# A minibinder at the strand edge of a bacterial pilus formation protein

The target is a bacterial pilus formation protein N-terminal domain-containing protein: MHHRMGLALIALALMGAPALAEESKPAPSSGASASTEETVVVKKGSHRDLQIPGMVRIAIDEPEIADIKALGKGGLRIIGQQAGETALLVWVGSENKRSSYRIVVTD

The starting binder has 68 residues: QRYVPFRLIEFDGDEPRTPTFYRPENIPFTSGPQAGIFIDEKGRPRYYVLDANTGKPRELDSFPADLL

Structure prediction before any mutation:
């Protein structure tokens, strides 16, 4: 006896691929609390300092757009190099929880 | 095949390492850098693969051919 429940799951097409009318983001917070993407705006030639306790690793996609500098004690400096957008990944804590930041460098 | 630079900083105490890694430009950064190279201070290439979950680099003896 194998009856189809007729459960059609319309999963990901809605989650962000069609970021048309500007929805929030492709995936809502899927993991713990800090799995959401944040946006950081930095003026070209300037910097923005963040405090992220417990960073174990960070990575910047395109250092020519925005670079990073560790300040110690959880301090992170984001340096605007060239107008554009790039991504910053930050791993925190003993479980290496990863967060993603959208870095926007403006003229 | 083109490669784009990305930069990684590890925190172990207060001695961050900031090698510039290179990944194939057709691989999205947010899916995790797969492998990278950098030129050390002695001019020698060093090869790394990054763990997709932790982002931790692991040095390789040679660059994986399947990432070219």
């Amino acid at each position: 006896m194998h009856h189809r429940m007729g459960l059609a799951l319309i999963a990901l097409a809605l989650m962000g691929a069609p970021a048309l009318a500007e929805e929030s983001k492709p995936a809502p917070s899927s993991g713990a609390s800090a799995s959401t993407e944040e946006t950081v705006v930095v003026k070209k030639g300037s910097h923005r300092d963040l405090q992220i306790p417990g960073m174990v690793r960070i990575a910047i996609d395109e250092p020519e757009i925005a670079d990073i500098k560790a300040l110690g004690k959880g301090g992170l400096r984001i340096i605007g190099q060239q107008a554009g957008e790039t991504a910053l990944l930050v791993w925190v804590g003993s479980e290496n929880k990863r967060s993603s930041y959208r870095i926007v460098v403006t003229d | 095949q083109r490669y784009v630079p990305f930069r990684l900083i590890e925190f172990d105490g207060d001695e961050p390492r900031t090698p510039t890694f290179y990944r194939p430009e057709n691989i999205p950064f947010t899916s995790g850098p797969q492998a990278g190279i950098f030129i050390d201070e002695k001019g020698r290439p060093r090869y790394y693969v990054l763990d997709a979950n932790t982002g931790k680099p692991r040095e390789l003896d040679s660059f994986p051919a399947d990432l070219l």

The binder's first strand and the following loop pair with the backbone of target Val56, Ile58 and Ile60. Nearby, the target offers nonpolar surface, including Leu89 and Trp91, and the charges of Arg57, Asp61 and Asp67.

All structures and binding changes here are computational predictions, not observations. Each design is made from and compared with the reference, the best design so far.

## 1. F6M, T54N, G55P

Binder Phe6 rests on target Asp61. Thr54 touches target Asn96 and hydrogen-bonds through its backbone to Arg57 and Trp91, which binder Gly55 grazes. The predicted outcome for target engagement is a loss.

Met6 makes only glancing contact, Asn54 keeps just the Arg57 bond, and Pro55 adds another. Binder Glu10 loses its salt bridge and Asn53 its Trp91 bond, losses that may outweigh the gains.

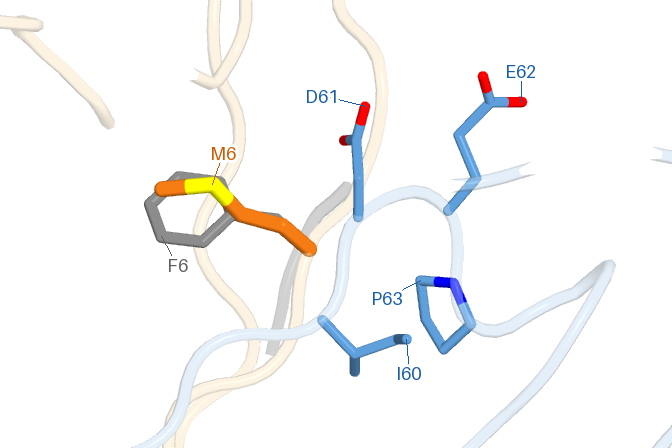
F6M beside target Ile60 to Pro63, with the old side chain gray, the new one orange and target residues blue. These views use one predicted model apiece and draw its polar contacts as dashes; only those that persist from model to model count as bonds in the text.

## 2. I9S, F11W, T54W

Binder Ile9 lies against target Ile58 and Ile68, Phe11 against Met55, Val56, Ile58 and Ala70, and Thr54 against Asn96. These substitutions are predicted to render the binder far less potent than the reference.

No reliable pose emerges. Serine plausibly removes needed nonpolar contact, although either tryptophan could contribute.

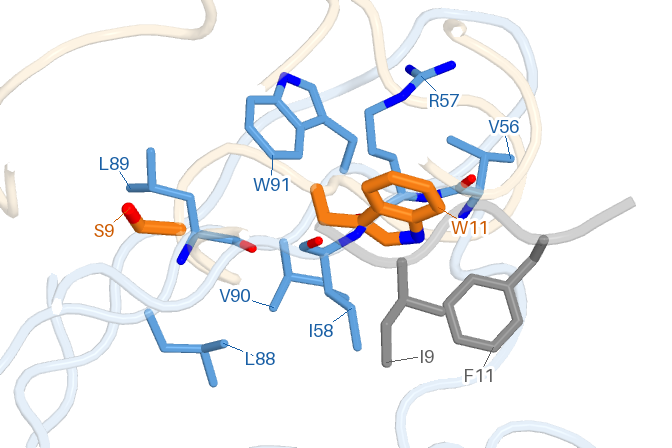
F11W and I9S laid onto the earlier pose, near target Val56 to Ile58 and Leu88 to Trp91.

## 3. R7L, F29I

Binder Arg7 forms a salt bridge with target Asp67, while Phe29 covers target Ala59 to Asp61, Ala87 and Leu89. Predicted binding deteriorates sharply.

The binder cannot be placed with confidence. Leucine cannot supply the salt bridge, a possible cause that is not separable from F29I here.

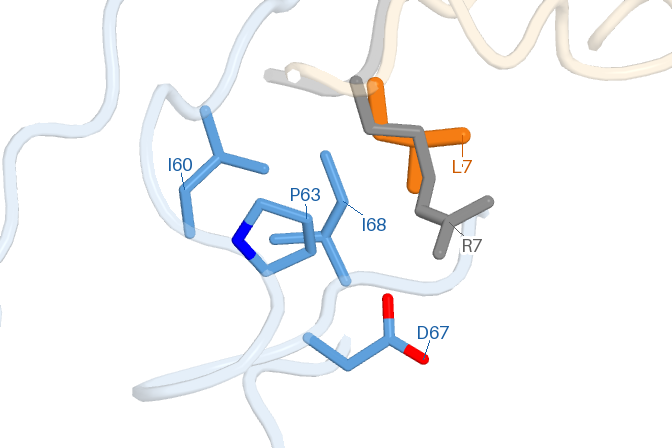
R7L near target Ile60, Pro63, Asp67 and Ile68.

## 4. I9V, R23V, N53Y

Binder Ile9 touches target Ile58 and Ile68, Arg23 pairs with target Asp61, and the Asn53 backbone bonds to target Trp91. Modelled in complex, the variant seems a much weaker binder.

Its position is uncertain. A shorter nonpolar side chain and a missing charge pair could both matter.

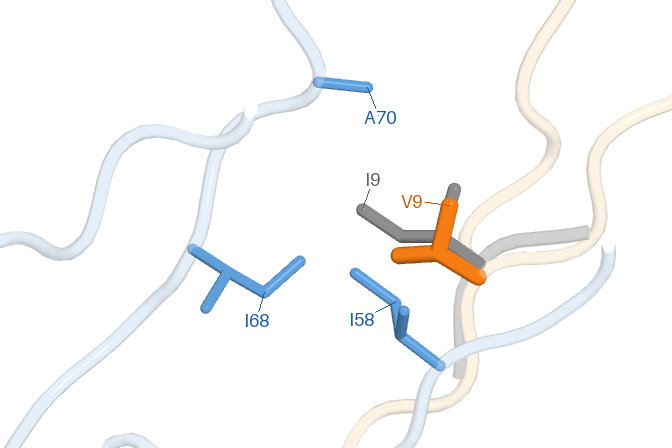
I9V near target Ile58, Ile68 and Ala70.

## 5. R7W, T54Q, G55V

Binder Arg7 bridges to target Asp67, while Thr54 and Gly55 adjoin target Arg57 and Trp91. The change is computed to be strongly affinity-reducing.

No dependable complex results. Arginine's charge is again gone, and valine may strain a backbone suited to glycine.

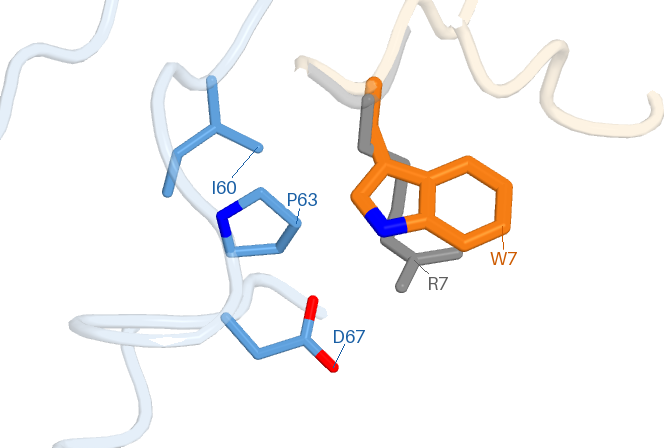
R7W near target Ile60, Pro63 and Asp67.

## 6. E10D, F11W, K56E

Binder Glu10 and Lys56 touch target Arg57, the former through a salt bridge, and Phe11 occupies the patch around target Val56. The predicted outcome for engagement is essentially no change, and the starting binder remains the reference.

Asp10 keeps the bridge and Trp11 the same nonpolar partners, while Glu56 only brushes Arg57. Conserving the acid and the aromatic ring apparently suffices.

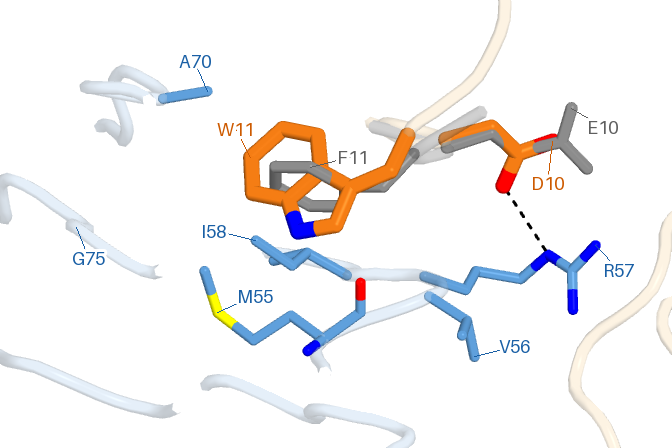
F11W and E10D near target Met55 to Ile58 and Ala70.

## 7. T30D, A65L

The backbone of binder Thr30 bonds to target Arg98; Ala65, also in a loop, has no lasting target contact. The pair is expected to render the binder more potent, and this design becomes the reference.

Neither new residue contacts the target steadily, so the contacts leave the gain unexplained.

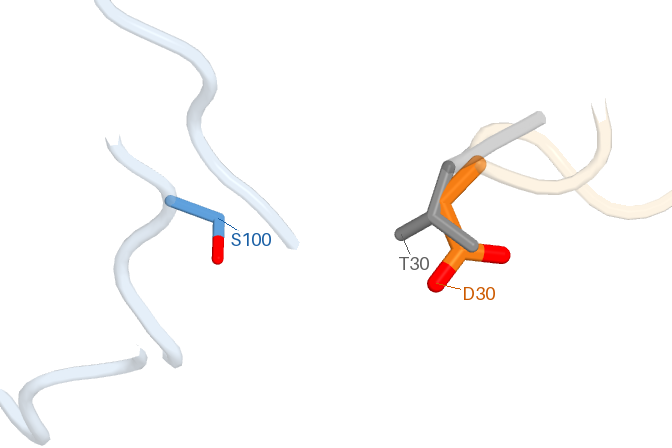
T30D near target Ser100.

## 8. I27K, F29I, L50F

Binder Phe29 reaches from a loop across the target's Ala59 and Leu89 surface, whereas Ile27 and Leu50 make no persistent contact. Predicted binding improves greatly, and all three substitutions enter the reference.

Ile29 touches just target Asp61 and Leu89, Phe50 in the fourth strand meets target Trp91, and Lys27 stays free. Binder Asp12 gains contact with target Val56, though Glu10 loses its salt bridge. The aromatic contact and a smaller residue 29 may together seat the binder better.

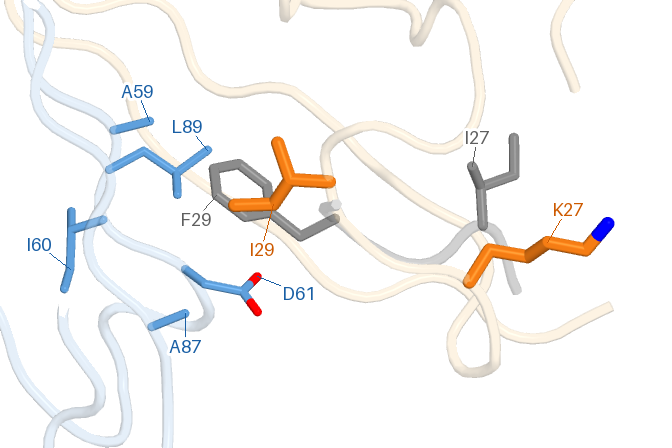
F29I and I27K with target Ala59 to Asp61, Ala87 and Leu89.

## 9. I29F, K56R

Binder Ile29 sits on target Asp61 and Leu89, and Lys56 on target Arg57. The modelled variant appears to bind far more weakly.

Phe29 regains its broad footprint, while Arg56 brings positive charge close to Arg57, whose salt bridge with binder Asp12 disappears. Repulsion, the bulkier ring or both may be responsible.

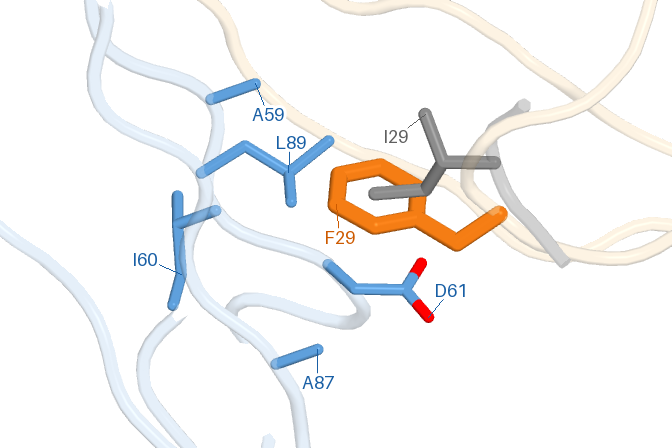
I29F against target Ala59 to Asp61, Ala87 and Leu89.

## 10. I29F, F50L, A52P

Binder Ile29 touches target Asp61 and Leu89, Phe50 meets target Trp91, and the Ala52 backbone bonds to target Trp91 and Arg98. The change is predicted to reduce affinity greatly.

Phe29 spreads out again, Leu50 leaves Trp91, and Pro52 merely skims Arg98. As in design 9, a wider footprint at position 29 seems not to offset the accompanying losses.

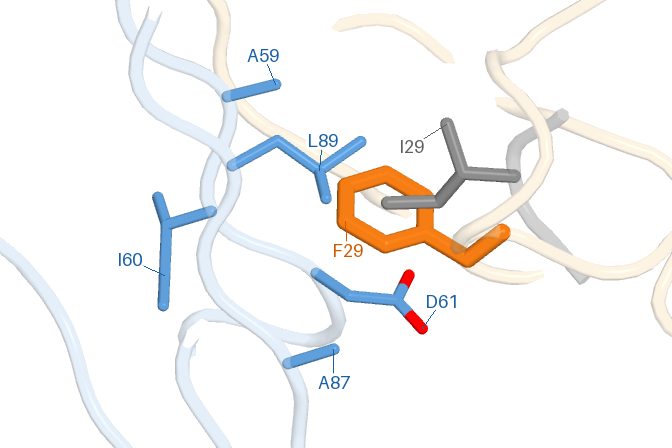
I29F beside target Ala59, Ile60, Asp61, Ala87 and Leu89.

## 11. P5K, F6M, T54N

Binder Pro5 and Thr54 make backbone bonds to target Glu62 and Arg57 respectively, and Phe6 leans on target Asp61. The computed outcome for engagement is a large loss.

Lys5 adds a salt bridge to target Glu64, but Met6 scarcely makes contact, the pose shifts, and binder Arg23 loses its bridge to Glu62. F6M and T54N also appear in design 1, casting suspicion on at least one of them.

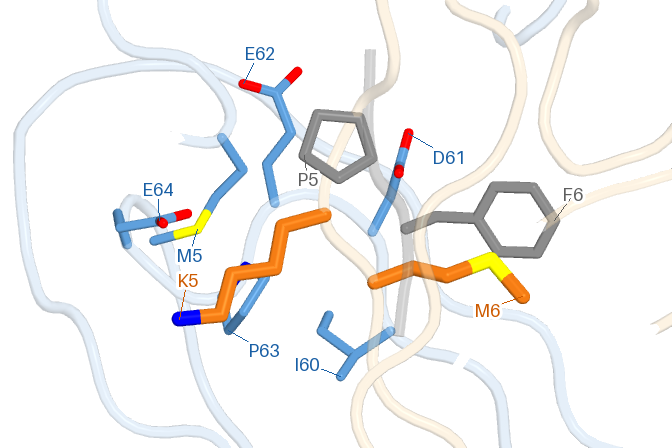
P5K and F6M near target Ile60 to Glu64, with the old binder laid onto the new pose.

## 12. E10L, N53D, K56M

Binder Glu10 and Lys56 lie against target Arg57, and Asn53 bonds to target Trp91. The substitutions are predicted to leave the binder less potent.

Met56 retains its contact, but Leu10 and Asp53 disengage, and binder Ala52 loses its Trp91 bond. A looser hold on Arg57 and Trp91 is the likely cost.

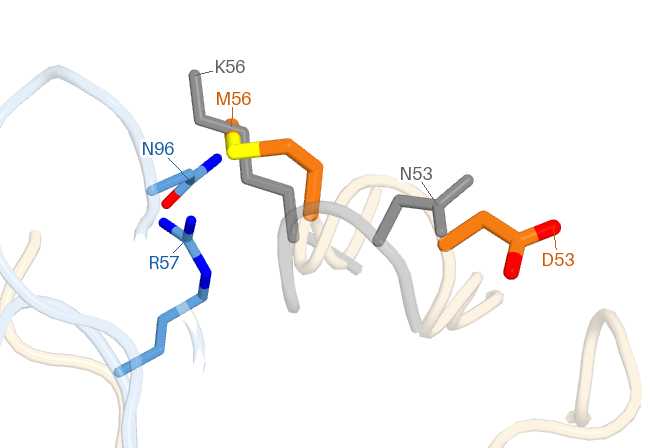
N53D and K56M near target Arg57 and Asn96.

## 13. R7W, I9L, I29R

Binder Arg7 pairs with target Asp67, Ile9 meets target Ile58 and Ile68, and Ile29 meets target Asp61 and Leu89. Computed binding deteriorates severely.

No trustworthy pose is found. The lost salt bridge, altered branching at position 9 and a charge beside Leu89 are all possible causes.

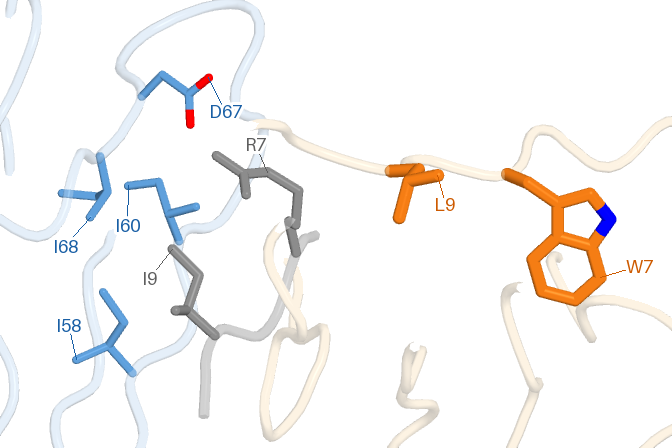
R7W and I9L laid onto the earlier pose, near target Ile58, Ile60, Asp67 and Ile68.

## 14. I29Y, T54N, G55Y

Binder Ile29 contacts target Asp61 and Leu89, Thr54 bonds to target Arg57, and Gly55 grazes target Arg57 and Trp91. In the modelled complex, this seems a far weaker binder.

Tyr29 additionally reaches target Ala87, but the binder moves, Asn54 detaches and Tyr55 hardly meets Arg57. The two large rings may be difficult to accommodate.

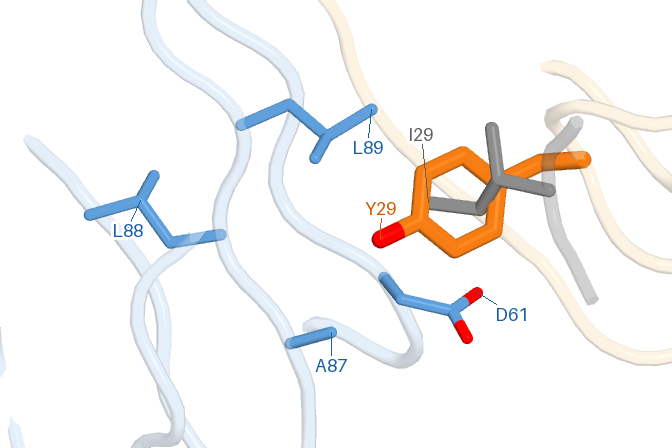
I29Y near target Asp61 and Ala87 to Leu89.

## 15. S31N, A52P, N53E

Binder Ser31 has no steady partner. Ala52 and Asn53 bond through their backbones to target Trp91, and Ala52 also to target Arg98. The change is predicted to enhance affinity, and all three substitutions are carried forward.

In a shifted pose, the Asn31 backbone bonds to Arg98, which Pro52 only grazes, and Glu53 keeps the Trp91 bond. Binder Glu10 recovers its bridge to target Arg57. Proline may stiffen the loop, but design 10 suggests that any benefit depends on context.

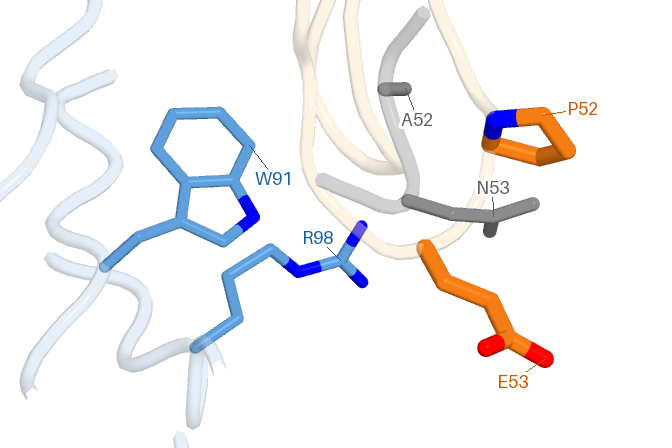
N53E and A52P near target Trp91 and Arg98.

## 16. L8M, E10W, F11V

Binder Leu8 touches target Arg57 and Ala59, Glu10 bridges to Arg57, and Phe11 fills the patch including target Ala70. The predicted outcome for engagement is a heavy loss.

Met8 adds contact with target Trp91, but Trp10 cannot form the bridge and Val11 falls short of Ala70. Unlike design 6, this removes the acid at 10 and the ring at 11, probably to the binder's cost.

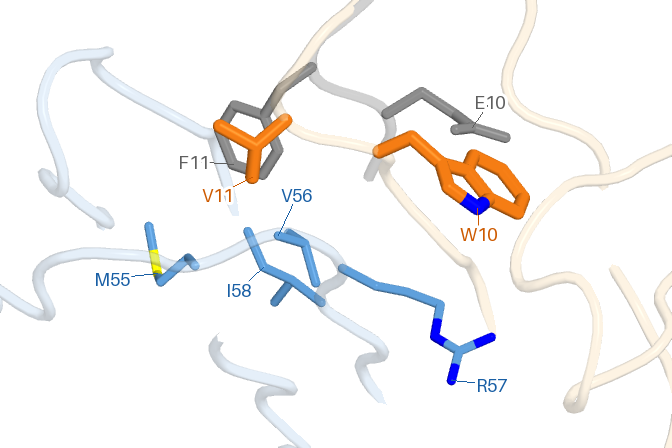
F11V and E10W near target Met55 to Ile58, with the old binder laid onto the new pose.

## 17. L8R, P52K, G55K

Binder Leu8 rests on target Arg57 and Ala59, Pro52 brushes target Arg98, and Gly55 brushes target Arg57 and Trp91. The substitutions are expected to render the binder far less potent.

Its placement is unresolved. Three added positive charges near the target's arginines suggest repulsion.

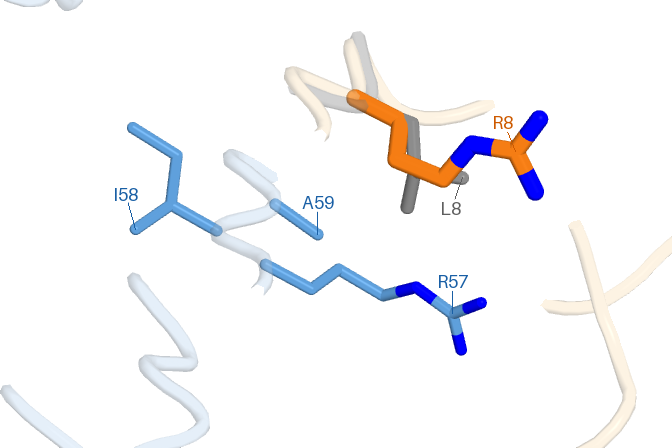
L8R near target Arg57, Ile58 and Ala59.

## What the target wants

Design 15 is the best overall, with a confidently modelled interface and far better predicted binding than the start. It carries I27K, F29I, T30D, S31N, L50F, A52P, N53E and A65L: QRYVPFRLIEFDGDEPRTPTFYRPENKPIDNGPQAGIFIDEKGRPRYYVFDPETGKPRELDSFPLDLL

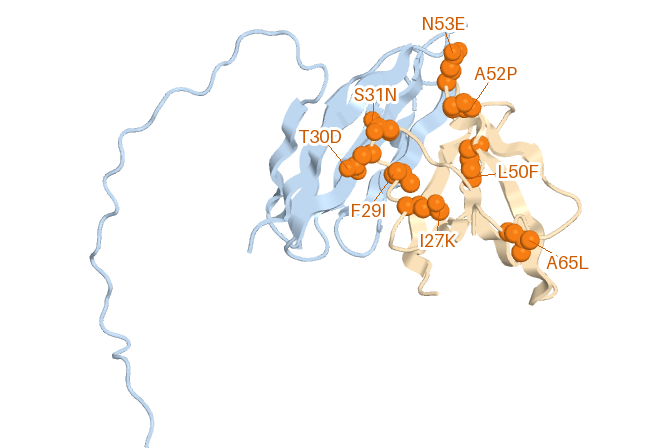
The final complex, with the target pale blue, the binder pale orange and side chains differing from the start as orange spheres.

The predictions favor a binder strand paired with the target's edge and bearing Arg7 for target Asp67, nonpolar Leu8 and Ile9, an acid at 10 for target Arg57, and an aromatic ring at 11. Elsewhere in the binder, they favor Arg23 near target Asp61 and Glu62, isoleucine at 29 together with phenylalanine at 50, and loops whose backbones bond to target Arg57, Trp91 and Arg98.

They disfavor designs that replace binder Phe6, Arg7, Ile9, Thr54 or Gly55, return a ring to position 29, or crowd target Arg57 with positive charge. Because every substitution comes with others, these preferences remain inferences about combinations.